The target is a monooxygenase from Actinomycetes.

Target sequence: MSELAGQVGSFRVLLTVRVKPGLEADFEKAWAQGSAEVTAQPANLGHTLARSAQEDSVYYVVSDWTDRHSFLAFESSAEHVAHREKLHPYRNGGSLAMMHLVEGAG

Starting minibinder sequence: HLTKAERIAKGEKLFARLYPEHAPGIVKAKGLSKEREAAVRAESKEFFVRQVLEDDSEEEAKLLLLAFFRAFV

Predicted complex (target, then binder):
């Protein structure tokens, strides 16, 4: 019955990025410079940066993929590693959550 | 289908095998203090056990562990 792995629903990654106070604008610019490489991936379905409405200097990256494997392979790729290294100087912490969207539920 | 306890136990066994194989080189290359290293191990275990899927291949599980290090270490 599970003839195609990863067909339950779109795979979503929620990255929380804590940015060093005062570096928010620079972080946003640096993030934007690497975003096109992510959205160009055939398996990427969306890649968005948002500011927390509740906590200063906290950002969320919402990144949607066709399947878990495609995300994991890209995350480990040389081009994405280089982009993440450019963002490390702005970070003051973070976390990562992975999930499957429930179709039609919202 | 595995119970929650069985999924956790399976994830813990897989972490115990994969962590020593892949993580020490990264930890050493990054020059982490012993306190930071202990925190990283605990955090990576929690991340891995919560996120690994019942039907992940060993390659997918390895990539999951490596994703933690690339994102947080």
């Amino acid at each position: 019955m599970s003839e195609l792995a990863g067909q339950v629903g779109s795979f979503r990654v929620l990255l929380t990025v804590r940015v060093k106070p005062g570096l928010e604008a620079d972080f946003e610019k640096a993030w934007a410079q690497g975003s096109a490489e992510v959205t160009a991936q055939p398996a990427n379905l969306g890649h968005t940066l948002a500011r927390s409405a509740q906590e200063d200097s906290v950002y969320y990256v919402v990144s949607d993929w066709t399947d878990r494997h495609s995300f994991l392979a890209f995350e480990s790729s040389a081009e994405h590693v280089a982009h993440r290294e450019k963002l490390h100087p702005y970070r003051n912490g973070g976390s990562l959550a992975m999930m499957h969207l429930v179709e039609g539920a919202g | 289908h595995l119970t929650k306890a069985e999924r956790i136990a399976k994830g813990e066994k897989l972490f115990a095998r994969l962590y020593p194989e892949h993580a020490p080189g990264i930890v050493k290359a990054k020059g982490l203090s012993k306190e930071r290293e202990a925190a990283v191990r605990a955090e990576s275990k929690e991340f891995f056990v919560r996120q690994v899927l019942e039907d992940d291949s060993e390659e997918e599980a390895k990539l999951l562990l490596l994703a933690f290090f690339r994102a947080f270490v």

Every structure here is predicted, and every judgment about binding is computed from those structures rather than measured.

The first round makes the mutation K30Y in helix 1 of the binder, where the lysine has no lasting contact with the target. The model suggests that K30Y leaves affinity much higher than before. The tyrosine lies against target E85 and H88, so its broad ring probably supplies a contact surface that the flexible lysine did not. Other contacts shift too, with binder F68 settling onto target L96 and M98. This variant becomes the incumbent, the design on which further mutations are made and against which they are judged.

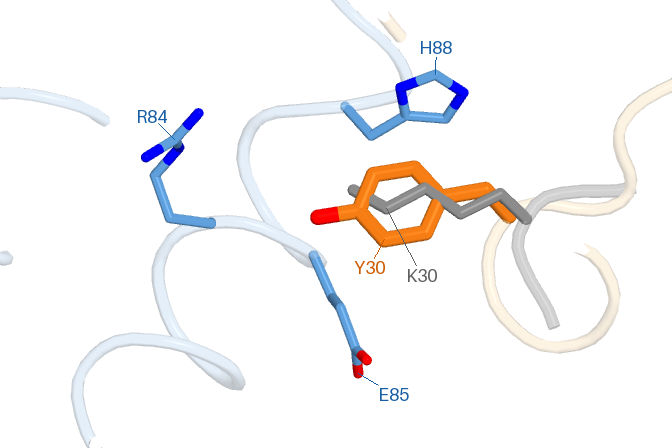
K30Y near target R84, E85 and H88, with the old binder laid onto the new pose, the old side chain gray, the new one orange and target residues blue. In every panel, a dashed line is a polar contact in that particular model; the text goes by what most predictions agree on, which may be fewer bonds.

Next comes F72T, at the end of binder helix 3, where the phenylalanine rests on G94 and S95 in a target strand. Relative to the incumbent, F72T makes the predicted interaction neither stronger nor weaker. The threonine only grazes target R91, G93 and G94, which suggests that the ring's packing is dispensable in this design. The incumbent keeps F72.

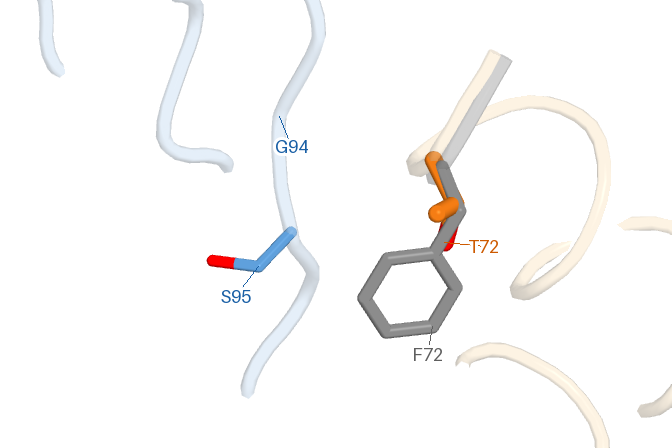
F72T beside target G94 and S95.

L64F replaces a helix 3 leucine that sits against target R68, L72 and M98. Predicted affinity after L64F is sharply reduced. The phenylalanine meets the same residues, so the contacts alone do not explain the drop. A rigid, flat ring may fit this space less comfortably than a branched aliphatic chain. L64 stays.

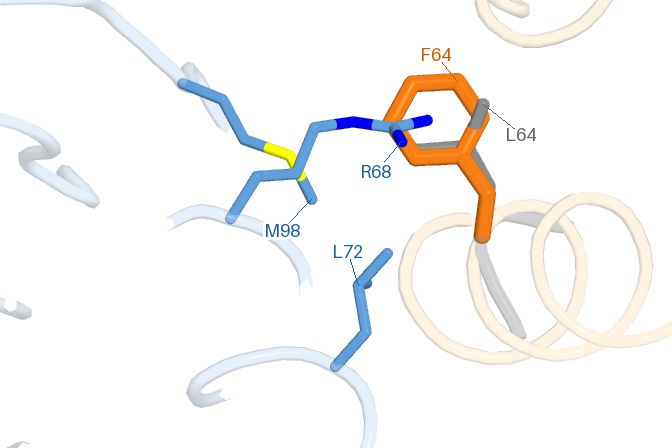
L64F among target R68, L72 and M98.

L64A trims that same leucine, with its contacts to target R68, L72 and M98, down to a methyl group. The short version for L64A: likely no change in computed binding. The alanine retains only target L72, while binder A67 comes to rest on target E75. Either the leucine's extra reach adds little or the new contact compensates. The incumbent stands.

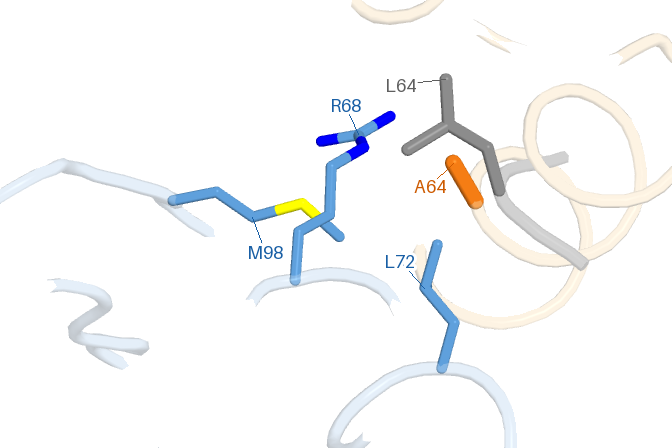
L64A with target R68, L72 and M98.

F68Y adds a hydroxyl to the binder's helix 3 ring that lies over target L96 and M98. The model suggests that this leaves affinity about where it was. Tyrosine covers the same hydrophobic residues, so the ring presumably does the work and the hydroxyl finds no useful partner. The mutation is not carried forward.

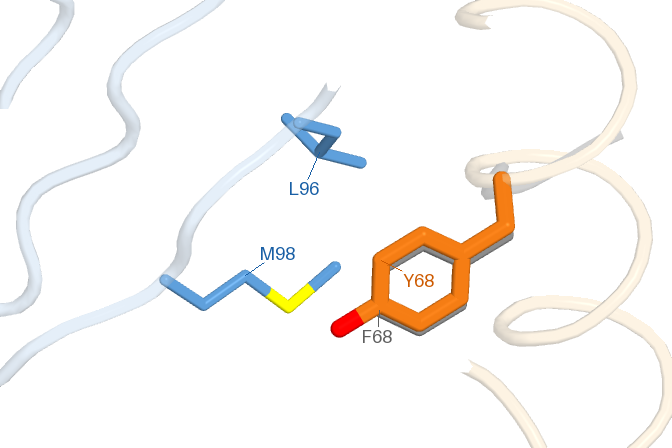
F68Y next to target L96 and M98.

With L64W, a tryptophan takes the leucine's place against target R68, L72 and M98. Relative to the incumbent, the modelled interaction is weaker. The indole keeps those neighbours and also reaches target F71, but binder E60 loses its packing against target H69, and binder R70 its backbone hydrogen bond to target R91. An aromatic group here may nudge the helix out of its preferred seat. Size alone is not the explanation, since the smaller phenylalanine fares worse. Leucine remains.

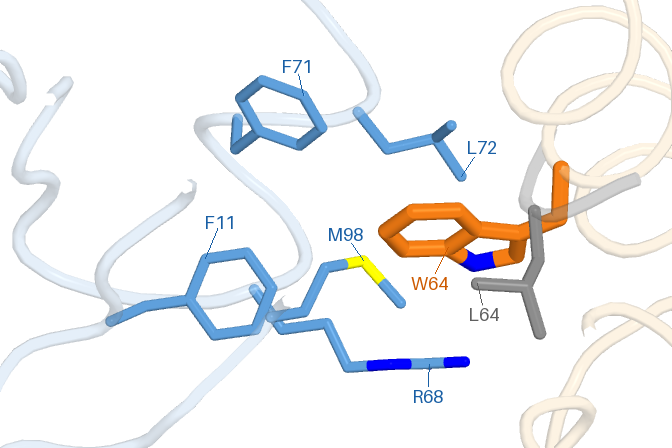
L64W surrounded by target F11, R68, F71, L72 and M98.

A67E puts an acid in helix 3, where the alanine lightly brushes target L72, E75, L96 and M98. Computed affinity after A67E is greatly reduced. The glutamate presses against target F71, L72 and E75 and forms a salt bridge with target R84, but its charge sits close to that of E75. Binder R70 also loses its salt bridge to target E75 and its backbone hydrogen bond to R84. Repulsion and crowding probably outweigh the new ion pair, and A67 is kept.

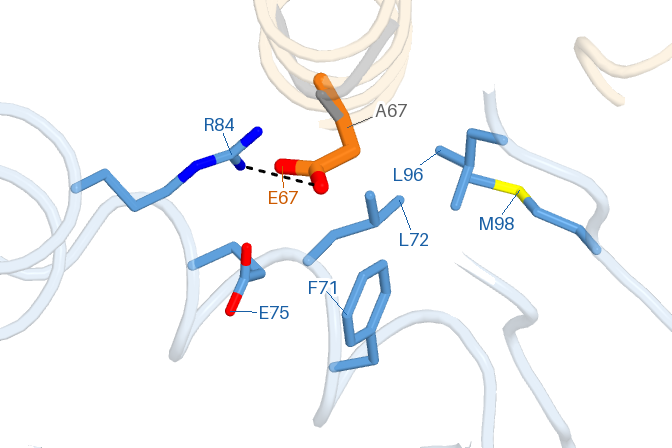
A67E amid target F71, L72, E75, R84, L96 and M98.

R70K exchanges one positive residue for another in helix 3. The arginine forms a salt bridge with target E75 and a hydrogen bond with S76, while its backbone bonds to target R84 and R91. In short, the prediction for R70K is worse binding. Lysine preserves the salt bridge and the R84 bond and adds a hydrogen bond to the backbone of E75, but the links to S76 and R91 are gone. Charge alone seems insufficient, perhaps because arginine's wide guanidinium group can serve several partners at once. R70 stays.

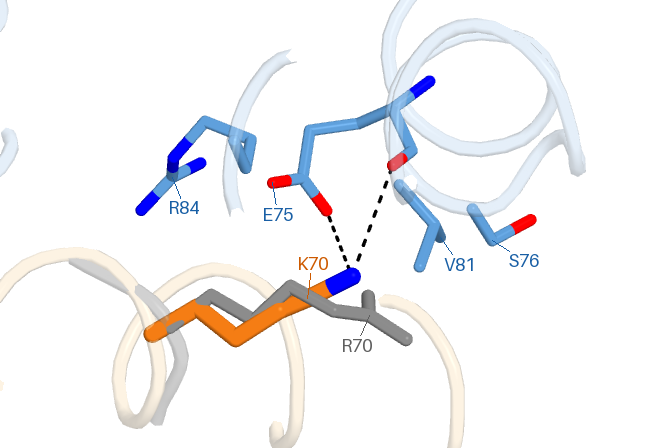
R70K facing target E75, S76, V81 and R84.

Q51N shortens a helix 2 glutamine that makes only glancing contact with target R68 and M98. The model suggests that Q51N leaves affinity higher than before. The asparagine nestles against M98, and its backbone hydrogen-bonds to R68. Binder F47, A67 and R70 gain contacts with target L96, E75 and V81 respectively, while binder F68 lifts off the target strand and binder L64 leaves target L72. The shorter amide may let the whole binder seat itself more favorably. This variant, carrying K30Y and Q51N, becomes the incumbent.

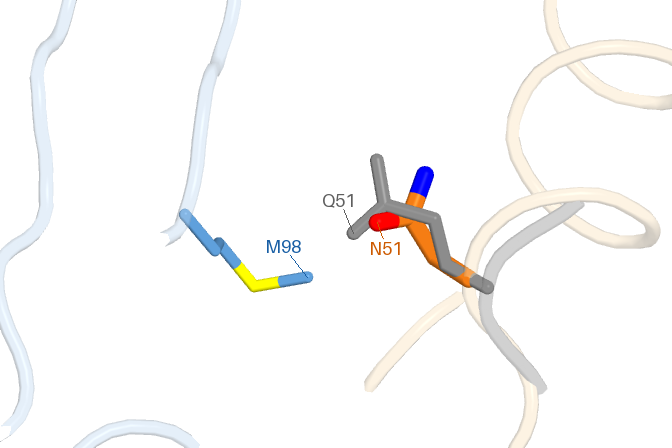
Q51N beside target M98.

F72S acts on a binder residue that now shares a backbone-to-backbone hydrogen bond with target G94. Relative to the new incumbent, F72S makes the predicted interaction weaker. Serine merely skims target R91, G93 and G94, the backbone bond disappears, and binder A71 loses its hold on target L96. A larger side chain may help position this end of the helix. Threonine was tolerated earlier, but in a design without that bond to lose. F72 is retained.

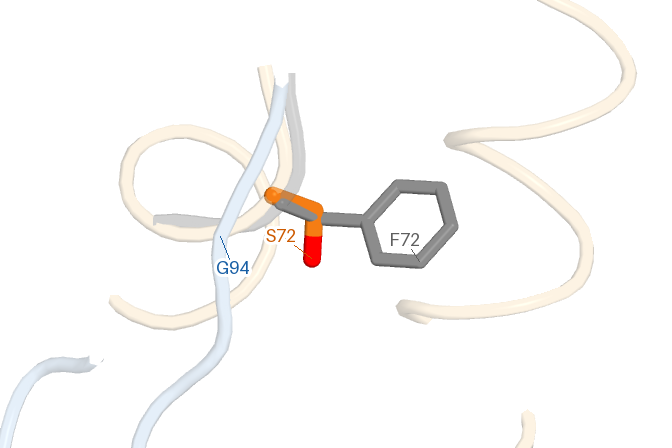
F72S near target G94.

F47Q swaps a helix 2 phenylalanine, which leans on target L96, for a polar amide. Expected affinity after F47Q is essentially unchanged. The glutamine finds no consistent partner on the target, but binder F68 returns to target L96 and M98. The binder's F47 and F68 may therefore be alternative ways of covering the same hydrophobic patch. The incumbent is unaltered.

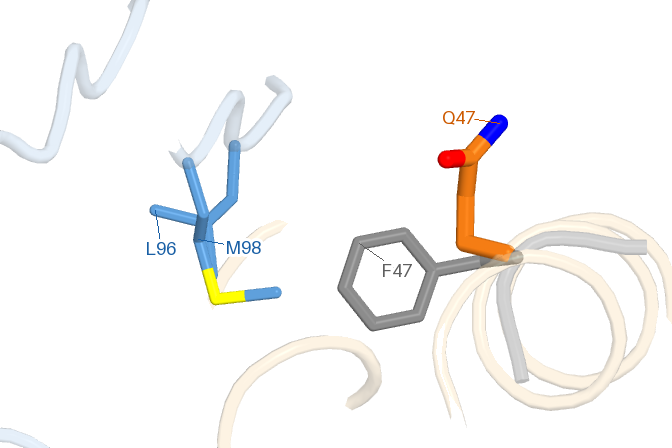
F47Q with target L96 and M98.

Y30H places a smaller ring in helix 1, where the tyrosine currently lies against target H88. The short version for Y30H: binding is predicted to be worse. Histidine touches target E85 and H88 and even hydrogen-bonds to H88, so its own contacts do not account for the decline. Elsewhere, however, the salt bridge from binder R70 to target E75 is lost, as is the contact of binder F47 with target L96. The shorter ring may shift the pose at their expense. Y30 stays.

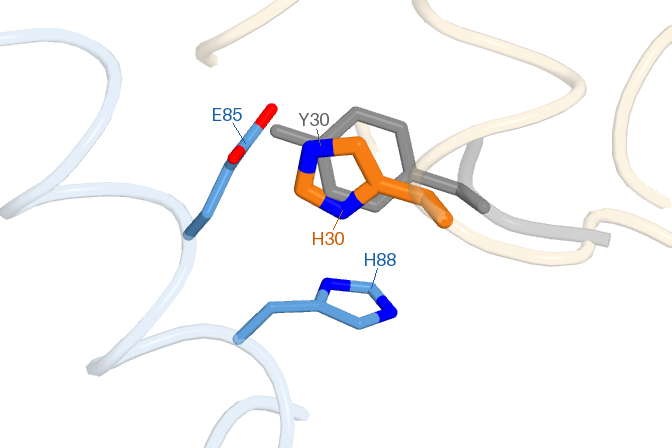
Y30H alongside target E85 and H88.

L63E introduces a charge where a helix 3 leucine meets target L72. The model suggests that L63E leaves affinity lower than before. Glutamate still reaches L72 and also touches target S76, but binder E60 loses its salt bridge with target R68 and its packing on H69. A carboxylate is costly to withdraw from water and place against a leucine, which probably contributes, along with the disturbance one helical turn away. The mutation is dropped.

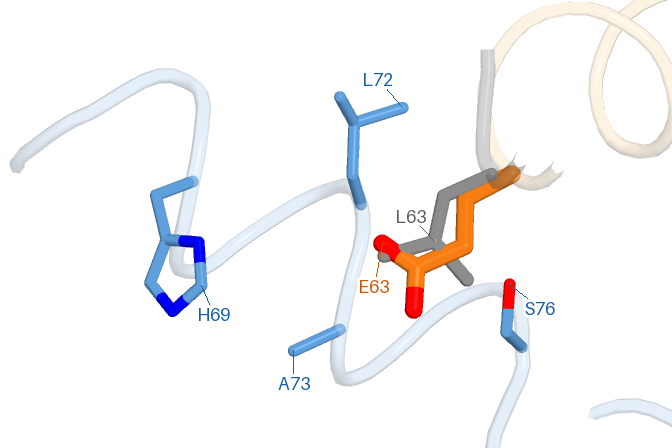
L63E near target H69, L72, A73 and S76.

F72Y adds a hydroxyl to the binder phenylalanine whose backbone pairs with that of target G94. Against the incumbent, the computed interaction is neither stronger nor weaker. The backbone hydrogen bond persists, in keeping with the idea that either ring can support this local geometry. With no clear gain, F72 remains.

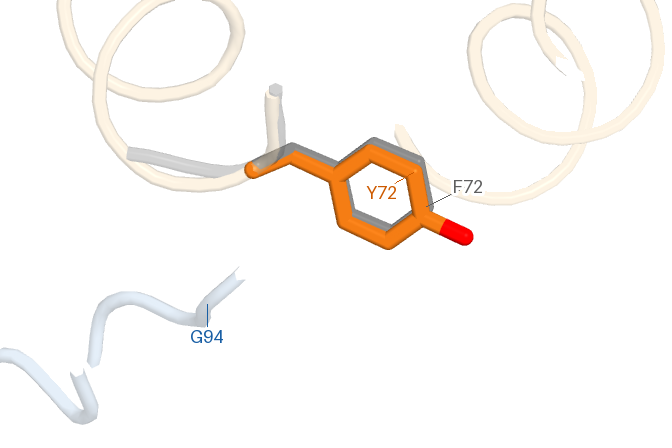
F72Y next to target G94.

E60N replaces a helix 3 glutamate that forms a salt bridge with target R68, hydrogen-bonds to target H69, and lies along H69 and L72. Predicted affinity after E60N falls steeply. The asparagine makes only faint contact with target R68 and L72. Binder loop residues L53 and D56 also let go of R68, and although binder E54 engages target R68 and H100, this does not make up the loss. Glutamate's reach and charge together appear to organize this corner of the interface, and E60 is kept.

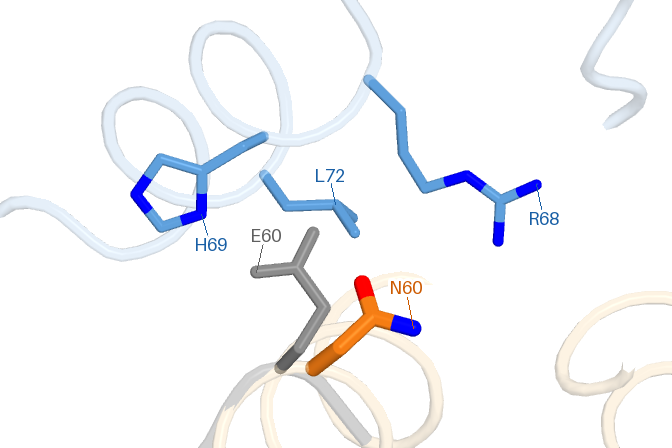
E60N facing target R68, H69 and L72.

R70P substitutes proline for the binder arginine, which now pairs with target E75, hydrogen-bonds to S76, touches V81 and bonds through its backbone to R84. In brief, R70P is expected to bind far worse. Proline contacts target E75 and R84 and makes backbone bonds to R84 and R91, but it cannot replace the salt bridge or the S76 bond. Lacking an amide hydrogen, it may also distort helix 3, which would fit the loss of the bond between binder F72 and target G94. The arginine stays.

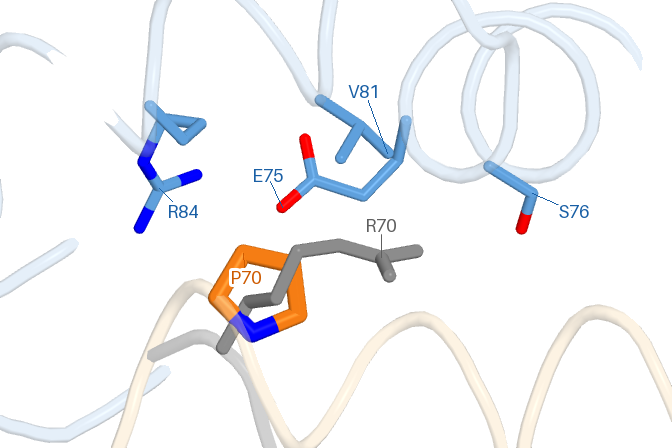
R70P with target E75, S76, V81 and R84.

A71R lengthens a helix 3 alanine that sits on target L96 and hydrogen-bonds through its backbone to target R91. The model suggests that A71R leaves affinity far lower than before. The arginine reaches target L15, but brings its positive charge close to target R84 and R91. Binder Y30 comes away from target H88, and binder R70 loses its salt bridge with target E75. Bulk and repulsion probably combine to displace the binder, so A71 is retained.

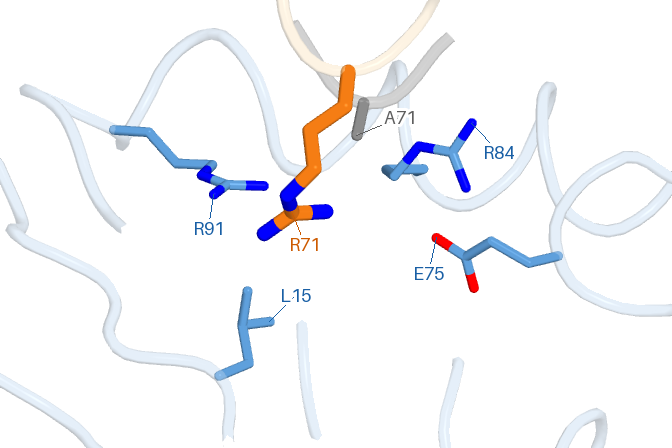
A71R near target L15, E75, R84 and R91, with the old binder laid onto the new pose.

L66T alters a helix 3 leucine that only just reaches target E75 and S76. Relative to the incumbent, L66T makes the modelled interaction much weaker. Threonine has no persistent target contact, binder A67 leaves target E75, and binder R70 loses its hydrogen bonds to target S76 and R84. The leucine's own contacts hardly explain so large an effect. Threonine, being polar and beta-branched, may unsettle the helix that presents those neighbours. The incumbent stands.

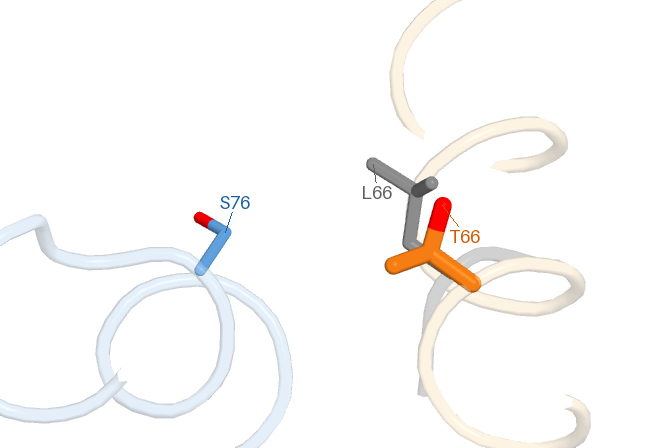
L66T beside target S76.

The best design overall carries K30Y and Q51N. It is predicted to bind far better than the starting minibinder, and its interface is modelled with confidence.

Final sequence: HLTKAERIAKGEKLFARLYPEHAPGIVKAYGLSKEREAAVRAESKEFFVRNVLEDDSEEEAKLLLLAFFRAFV

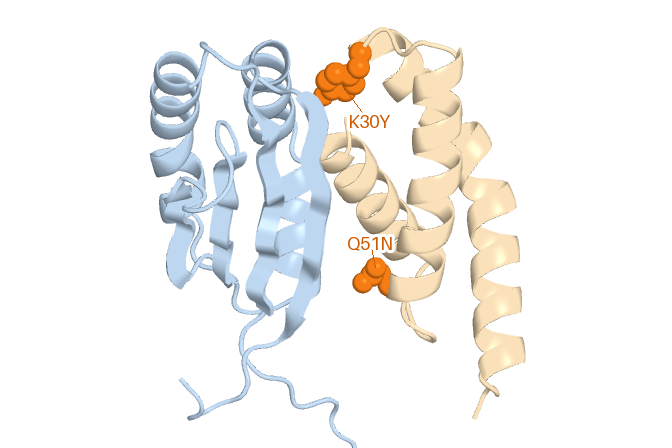
The whole final complex, with the target pale blue, the binder pale orange, and the side chains changed by K30Y and Q51N as orange spheres.

For this target, the predictions favor a binder that lays helix 3 across the site with a long, charged side chain toward each end. Binder position 60 calls for glutamate, facing target R68 and H69, with binder L53 and D56 also attending to R68. Position 70 calls for arginine, facing target E75 and S76, where even lysine falls short. From the other helices, tyrosine at 30 is favored against target H88, and asparagine at 51 near target R68 and M98.

Along helix 3, the predictions prefer leucine at 63 against target L72, leucine at 66 despite its marginal contact, and small alanines at 67 and 71. Position 64 accepts leucine or alanine. Position 72 takes phenylalanine or tyrosine, either of which preserves the backbone bond to target G94. There is also some freedom near target L96, where F47Q and F68Y are each tolerated.

The changes to avoid, by these predictions, are aromatic rings at binder position 64, acids at 63 or 67, arginine at 71, histidine at 30, asparagine at 60 and serine at 72. Proline at 70 and threonine at 66 are strongly disfavored as well, probably in part because the interface depends on a well-formed helix 3.